# Nanobody swaps against a NIPSNAP domain-containing protein

The target was a NIPSNAP domain-containing protein from Chloroflexota.

Target sequence: MAILHTRIFQAKPGQAGPLVEHFKVAIEQMKSHGMNWDTRISTDYYSGRSDRVKVEWVVEDLGDVDADVAKVMEIPEAAAFLGGWIEQLNNMINYSDADNWTIVE

Starting nanobody, numbered sequentially along the chain: QLQLVESGGGLVQAGGSMRLSCAASGFISGKTMGWHRQAPGKQRELVAKIFADTTSYDDSVKGRFTISRDNTKNTVYLQMNSLKVEDTAVYYCAAARFLDLGDPAYWGQGTQVTVSS

Predicted complex (target, then binder):
């Protein structure tokens, strides 16, 4: 049963655009290491909030996310990249949320 | 559901050393792992955290405590040297999910560390 895994990040003022680019870089880097999630990035525009970036993808099991990340982290270059990338992410956002939705056919 | 189990606590004399272990029921790679402590009547405080090879320490323990991990055993360690009576607390292992800003989602039950003079 497919699950839409959604991550919602509240960017600090002025950081929503840079945050989108930050995710694009990570998606390409992780693809080069074999982690290929079909990922959608969205921003909220004219919604009363203009500071959020949504990143989502479909998984069959939430455990797949943990396993894929763990596998990539065993690659030294990927782990070094993610370490720096996460530090910068944390500097760009105030908080993050996650939602999980069962996809109804 | 990730489960965390601490071990290695107990009674130790001031100036002594102790190593805490935290065994996880699943992957710790890709998570921010941390040790927190809570002294009687005080708020729980972050002691040390680790993500990949990046570590961070509270000022009160820098130079005395070392956090480390073994991803193949899904185990995190806290080596505590030059212990002081002020280090007496319940120590908790904690884990934050990938992309969760280092905010812990999983907590262990805690292990008591008592430093006697």
């Amino acid at each position: 049963m497919a699950i839409l895994h959604t991550r919602i990040f509240q960017a600090k003022p002025g950081q929503a655009g840079p945050l989108v680019e930050h995710f694009k870089v990570a998606i390409e880097q992780m693809k080069s290491h074999g982690m290929n999630w079909d990922t959608r990035i969205s921003t909220d525009y004219y919604s009363g909030r203009s500071d959020r970036v949504k990143v989502e993808w479909v998984v069959e099991d939430l455990g797949d996310v943990d396993a894929d990340v763990a596998k990539v982290m065993e690659i030294p270059e990927a782990a070094a990249f993610l370490g720096g990338w996460i530090e910068q992410l944390n500097n760009m956002i105030n908080y993050s949320d996650a939602d999980n939705w069962t996809i109804v056919e | 559901q990730l489960q965390l189990v601490e071990s290695g606590g107990g009674l130790v004399q001031a100036g002594g050393s102790m190593r805490l272990s935290c065994a996880a029921s699943g992957f710790i790679s890709g998570k921010t792992m941390g040790w927190h402590r809570q002294a009687p009547g005080k708020q729980r405080e972050l002691v040390a955290k680790i993500f990949a090879d990046t570590t961070s320490y509270d000022d009160s323990v820098k130079g005395r405590f070392t956090i480390s991990r073994d991803n193949t055993k899904n185990t995190v360690y806290l080596q505590m040297n030059s212990l002081k009576v002020e280090d007496t607390a319940v120590y908790y292992c904690a884990a934050a999910r990938f992309l969760d800003l280092g905010d812990p989602a999983y907590w262990g039950q805690g292990t008591q560390v008592t430093v006697s003079s």

All structures and effects were computed from models of the interface, not measured by experiment.

## A52G + T54N

The predicted affinity conferred by A52G + T54N roughly equalled that of the parent sequence, meaning the best design so far, here the starting nanobody. In CDR2, A52 had only grazed target M73 and A79, so glycine gave up little. N54 traded threonine's packing against target E87 for packing on G83 and a hydrogen bond to its backbone, apparently an even exchange. Neither swap was kept.

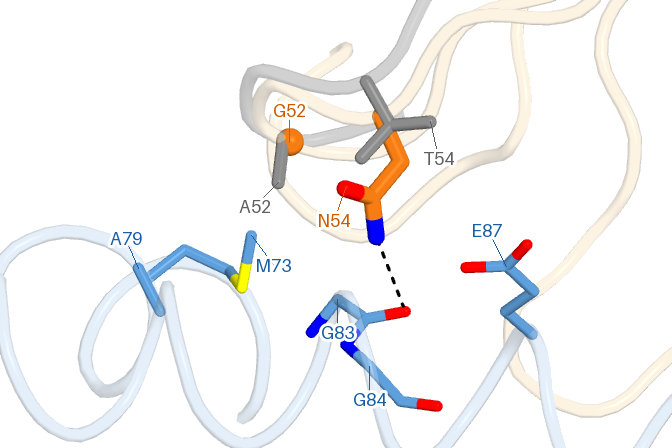
A52G + T54N near target M73, A79, G83 and E87, with old side chains gray, new ones orange and target residues blue. Here and below, any dashes link polar atoms that lie close in one sampled model; the description keeps to bonds found in a majority of the models.

## D100N + L101G

With D100N + L101G on the binder, predicted affinity about matched the parent sequence, which was retained. In CDR3, neutral N100 lost aspartate's salt bridge to target R7, and G101 lost leucine's packing against target N90 and I93. The contacts did not explain why these losses cost so little.

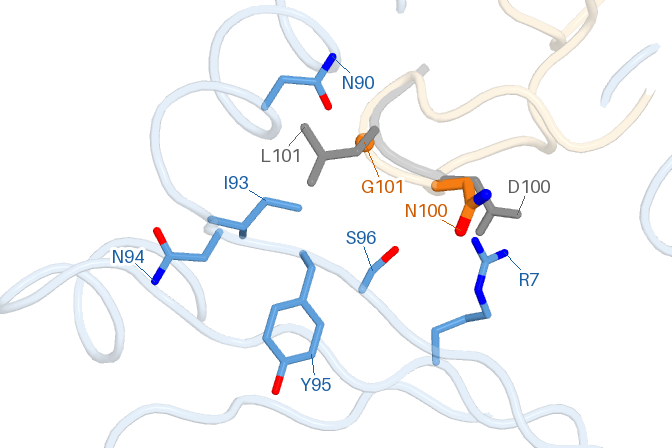
D100N + L101G beside target R7, N90, I93 and S96.

## G30F + D100W

Modelling placed G30F + D100W below the parent sequence, and the mutant had no reliable pose. G30 in CDR1 had brushed target V69 and M73, while D100 had paired with target R7. Since the previous mutant had tolerated losing that salt bridge, crowding by the new aromatic rings seemed the likelier cause.

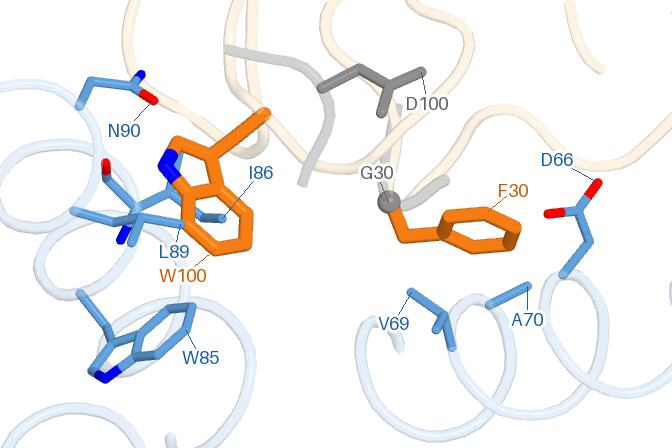
G30F + D100W laid onto the earlier pose, near target D66, V69, W85 and I86.

## S29G + F98M

The affinity expected from S29G + F98M trailed that of the parent sequence. S29 had rested against target A70 and M73. F98 had contacted target V69 and I86 while its backbone hydrogen-bonded to R7. The mutant's placement was uncertain, so its contacts could not explain the decline.

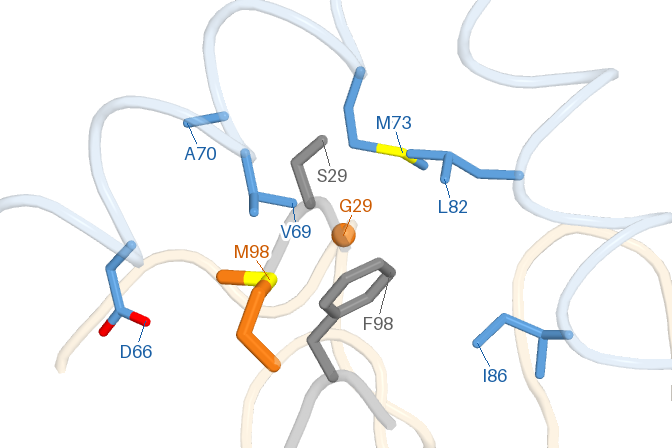
S29G + F98M with target V69, A70, M73 and I86.

## S29M + G30A

Mutant S29M + G30A left predicted affinity about level with the parent sequence and was not carried forward. M29 met the same target residues as serine had, A70 and M73. A30 settled against target D66, V69 and A70, where glycine had made little contact. A methyl group evidently fitted there, though the pair brought no net gain.

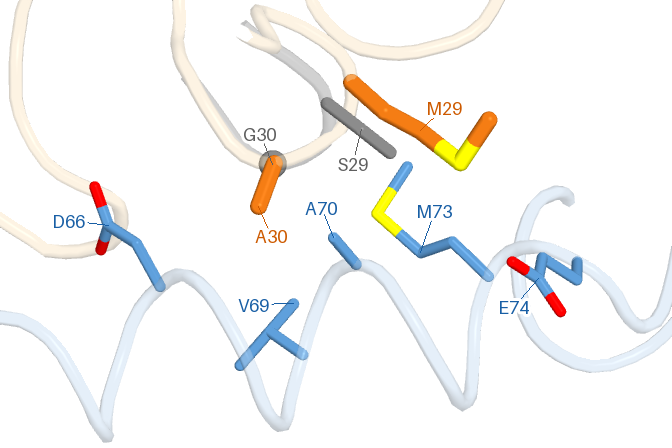
S29M + G30A beside target D66, V69, A70 and M73.

## A52F + D100Y

Computation ranked A52F + D100Y below the parent sequence and gave no dependable complex. A52 had lain just within reach of target M73 and A79, perhaps leaving no room for a ring. Tyrosine also lacked the negative charge with which D100 had engaged target R7.

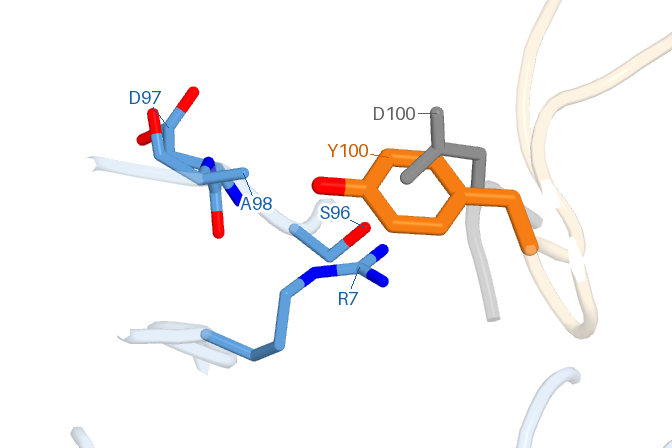
D100Y overlaid on the earlier pose, near target R7, S96, D97 and A98.

## S29D + F51V

The modelled affinity of S29D + F51V fell short of the parent sequence's, with the binding mode unresolved. F51 had covered a largely hydrophobic target patch formed by M73, L82, G83 and I86, which valine may have been too short to span. Aspartate would also have put a charge where S29 had met nonpolar target A70 and M73.

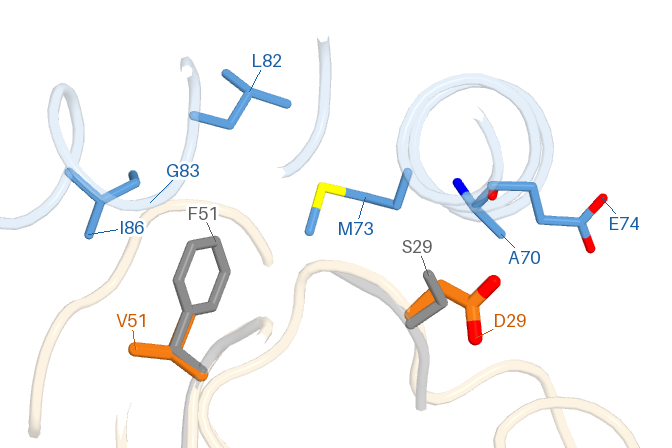
S29D + F51V laid onto the earlier pose, with target A70, M73, L82 and I86.

## T54N + L101H

With T54N + L101H, predicted affinity increased, and this mutant became the parent sequence. N54 again left target E87 to bond with the G83 backbone. H101 kept leucine's packing against target N90 and I93 and reached Y95 too. It also hydrogen-bonded to target N90, to the N94 backbone and, through its own backbone, to S96.

Histidine's ring can both pack and hydrogen-bond, which plausibly suited this partly polar site. T54N had brought no gain alongside A52G, hinting at a role for H101, but neither swap was tested alone.

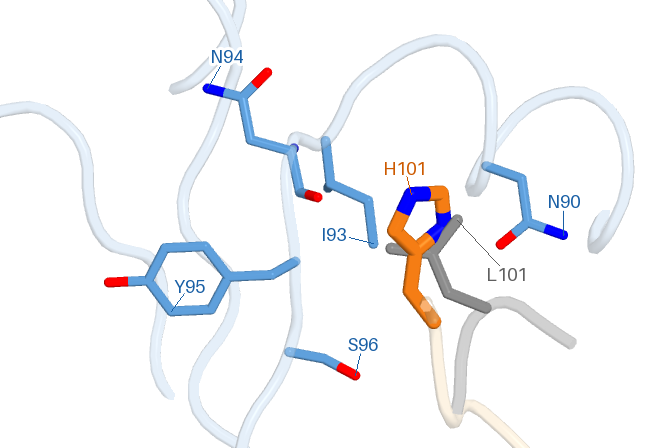
L101H among target N90, I93, N94, Y95 and S96.

## G30R + F51L

Prediction put G30R + F51L far below the new parent sequence, without a trustworthy pose. Arginine introduced a long, charged chain where G30 had skimmed hydrophobic target V69 and M73. Leucine stayed nonpolar but lacked the flat ring that F51 had laid on target M73 and I86. Either could have spoiled the fit.

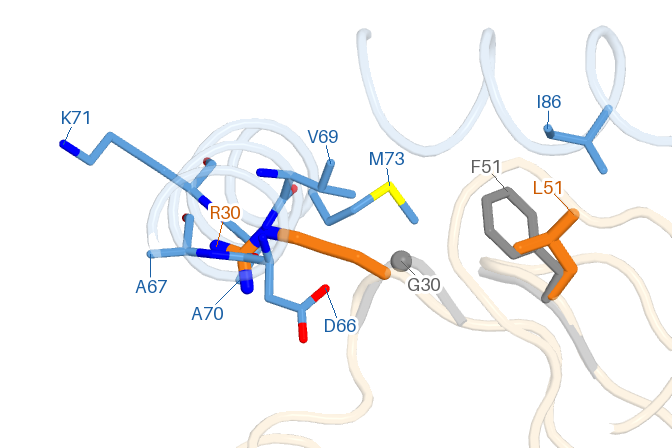
G30R + F51L superimposed on the earlier pose, near target D66, V69, M73 and I86.

## K31Q + F51I

The computed affinity conferred by K31Q + F51I lagged far behind that of the parent sequence, and no clear interface emerged. Uncharged glutamine could not reproduce the salt bridge from K31 to target D66, and branched isoleucine may have matched the F51 patch poorly.

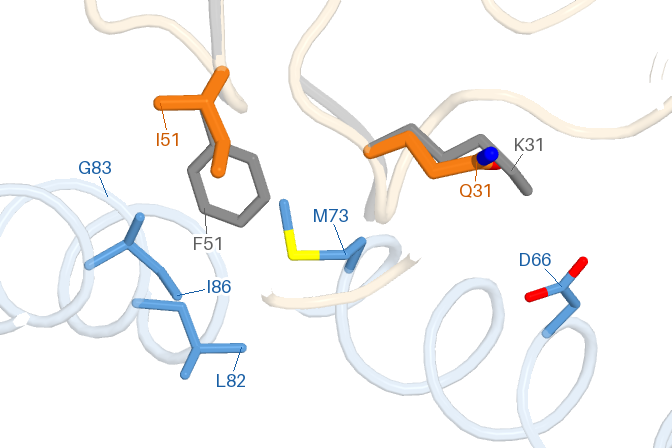
K31Q + F51I laid onto the earlier pose, with target D66, M73, L82 and I86.

## F27W + F51S

Mutant F27W + F51S sharply decreased predicted affinity relative to the parent sequence and could not be positioned reliably. F27 had lain along target D66, A67 and A70, where tryptophan would need more space. Small, polar serine probably left the hydrophobic patch beneath F51 uncovered.

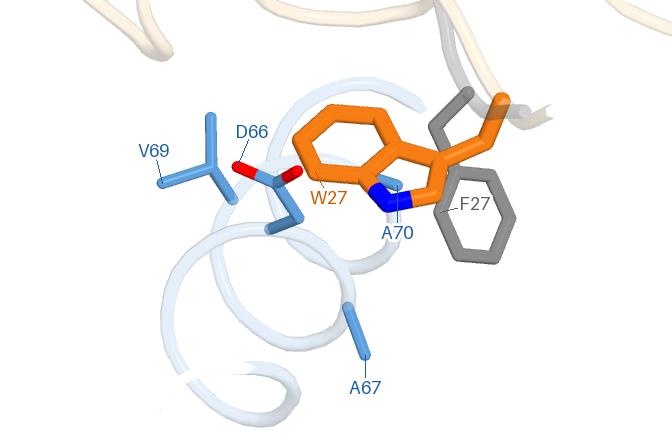
F27W overlaid on the earlier pose, beside target D66, A67, V69 and A70.

## G30P + N54T

Modelling placed G30P + N54T above the parent sequence, and both swaps were carried forward. Whereas glycine had scarcely met the target helix, P30 nestled against its D66, V69 and A70. The restored T54 gave up the hydrogen bond to target G83, suggesting that bond was dispensable. Alanine at position 30 had reached the same residues without a gain, so proline's stiffening of the loop may have mattered, although the accompanying swaps differed.

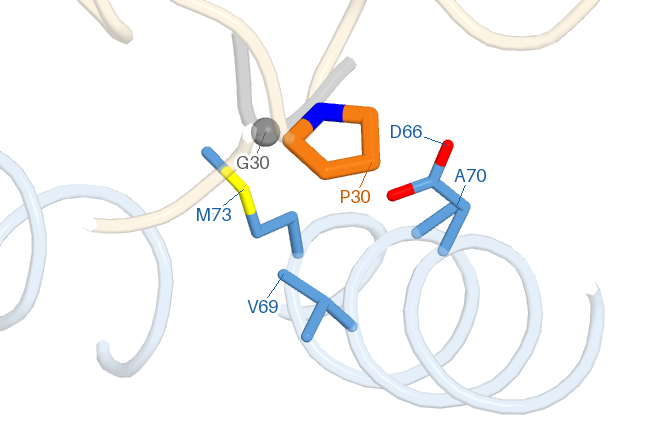
G30P next to target D66, V69, A70 and M73.

## P30A + F98N

The affinity predicted for P30A + F98N trailed that of the parent sequence by a wide margin, and the pose was uncertain. Alanine removed proline's rigidity beside target D66, V69 and A70. Asparagine put an amide where F98 had touched target V69, possibly burying a polar group without a partner.

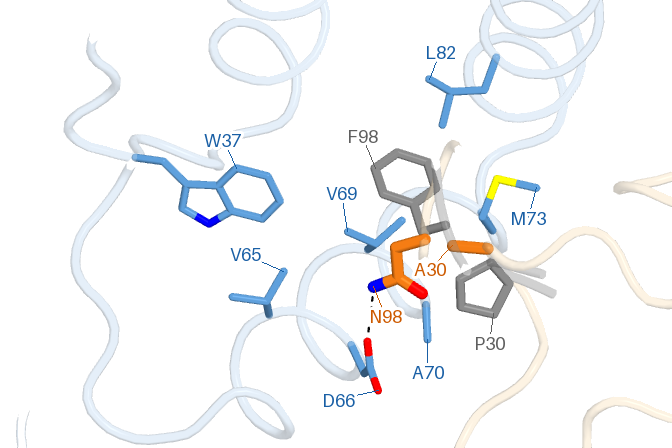
P30A + F98N with target W37, D66, V69 and A70.

## F51W + L99G

With F51W + L99G, expected affinity dropped far below the parent sequence's, leaving no credible pose. L99 had fitted against target R7, F9 and W85, its backbone hydrogen-bonded to R7. Glycine removed that side chain and probably loosened CDR3, while tryptophan may have overfilled the F51 site.

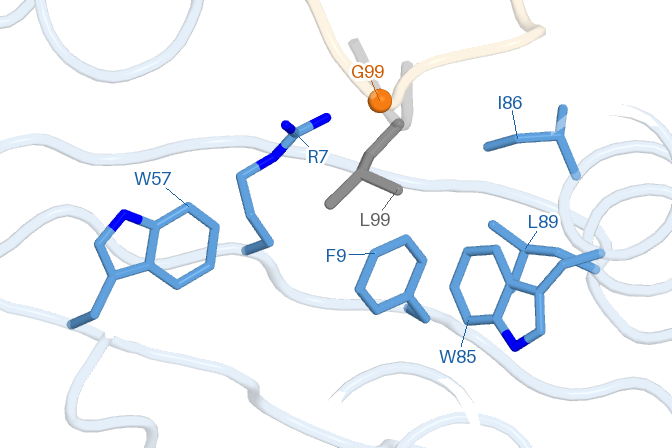
L99G laid onto the earlier pose, among target R7, F9, W57 and W85.

## S29I + L99Y

Computation ranked S29I + L99Y far beneath the parent sequence, with no well-defined complex. S29 had by now only brushed target A70 and M73, so it had little contact to lose, though isoleucine added bulk. Tyrosine may have been too long for leucine's place by target F9 and W85.

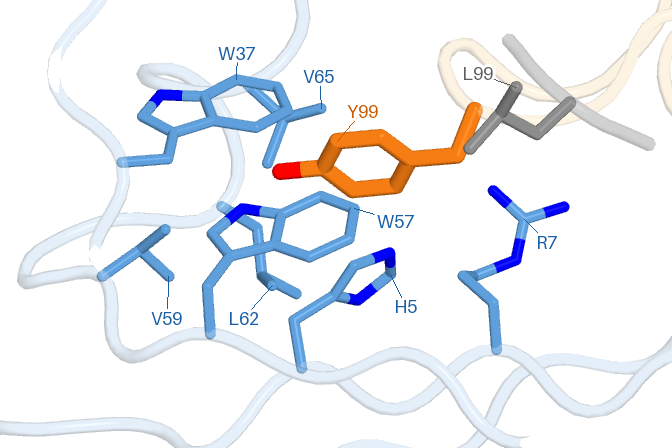
L99Y superimposed on the earlier pose, near target H5, R7, W37 and V65.

## P30Y + L99W

The modelled affinity conferred by P30Y + L99W was much weaker than that of the parent sequence. Large aromatics replaced both the compact proline against target V69 and A70 and the leucine against target F9 and W85. Crowding was plausible, but the pose was too doubtful to confirm it.

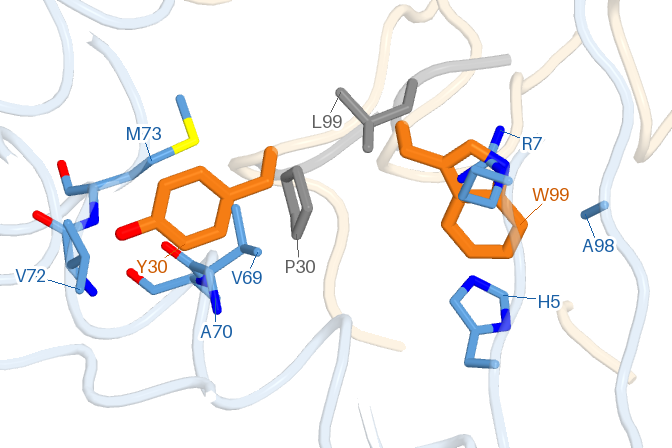
P30Y + L99W overlaid on the earlier pose, with target H5, R7, V69 and A70.

## F27L + L99Y

Mutant F27L + L99Y greatly decreased predicted affinity relative to the parent sequence. L27 merely grazed target A70, where phenylalanine had covered D66, A67 and A70. Y99 lay against target H5 and V65 instead of R7, F9 and W85.

Although F98 gained packing against target L82 and I86, the backbone hydrogen bonds from binder positions 98 and 99 to target R7 disappeared, as did that from H101 to target S96. An ill-fitting side chain may thus have displaced its neighbours in the loop.

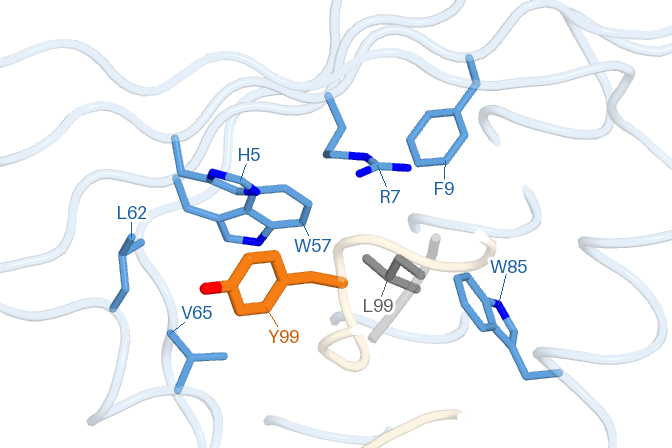
L99Y with target H5, R7, F9, V65 and W85.

## A52G + F98P

Prediction placed A52G + F98P above the parent sequence, and both swaps were kept. G52, like alanine, made only faint contact with target M73. P98 lost phenylalanine's packing against target V69 but preserved the backbone hydrogen bond to R7. Next to it, binder R97 gained a salt bridge to target D97 and packing against target R7 and A98.

In exchange, L99 lost contact with target F9, and H101 lost its hydrogen bonds to target N90 and S96. Proline may have reshaped CDR3 to bring R97 into play. A52G had earlier been part of a neutral pair, but a contribution here could not be excluded.

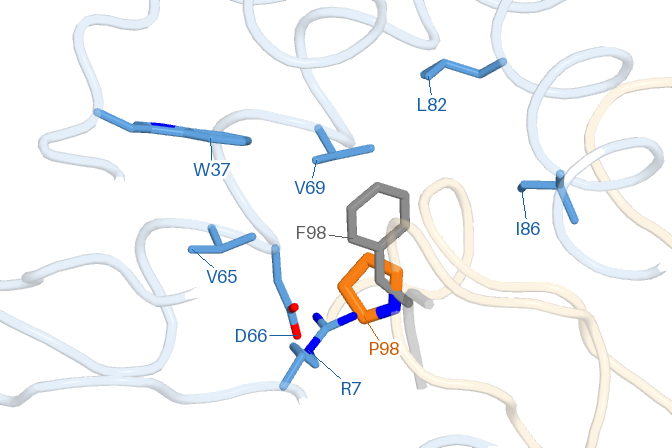
F98P near target R7, W37, V69 and I86.

## The resulting design

The best design overall carried G30P + A52G + F98P + L101H. It was predicted to bind far better than the starting nanobody, with a confidently modelled interface.

Final sequence: QLQLVESGGGLVQAGGSMRLSCAASGFISPKTMGWHRQAPGKQRELVAKIFGDTTSYDDSVKGRFTISRDNTKNTVYLQMNSLKVEDTAVYYCAAARPLDHGDPAYWGQGTQVTVSS

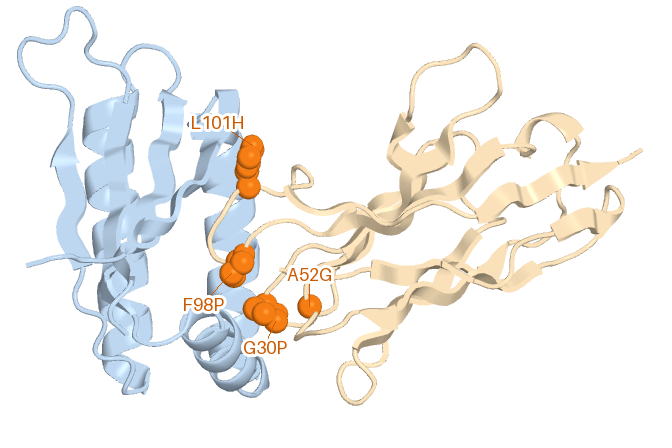
The whole final complex, with the target pale blue, the binder pale orange and side chains that differ from the start as orange spheres.

## What this target wanted from a binder

Because the swaps came in pairs, preferences at single positions remained inferences. Along the target helix bearing D66, V69 and A70, the predictions favored aromatic F27, compact P30 and positive K31, which paired with target D66. Binder F51 covered target M73, L82, G83 and I86, and every mutant replacing it fared worse, whether the replacement was aliphatic, polar or a larger aromatic.

In CDR3, the predictions favored a loop organized around target R7, with backbone hydrogen bonds from P98 and L99 and a salt bridge from D100, which also bonded to target S96. Positive R97 complemented target D97. The medium-sized, hydrophobic L99 finished against target W37, V69 and W85, and the H101 ring against target N90 and I93.

The predictions disfavored mutants with bulky residues at binder positions 30, 52 or 100, methionine or asparagine at 98, or glycine or aromatics at 99. The favored route kept F51 and L99 intact, left position 52 small, and placed prolines where they could plausibly hold the contacting loops in shape.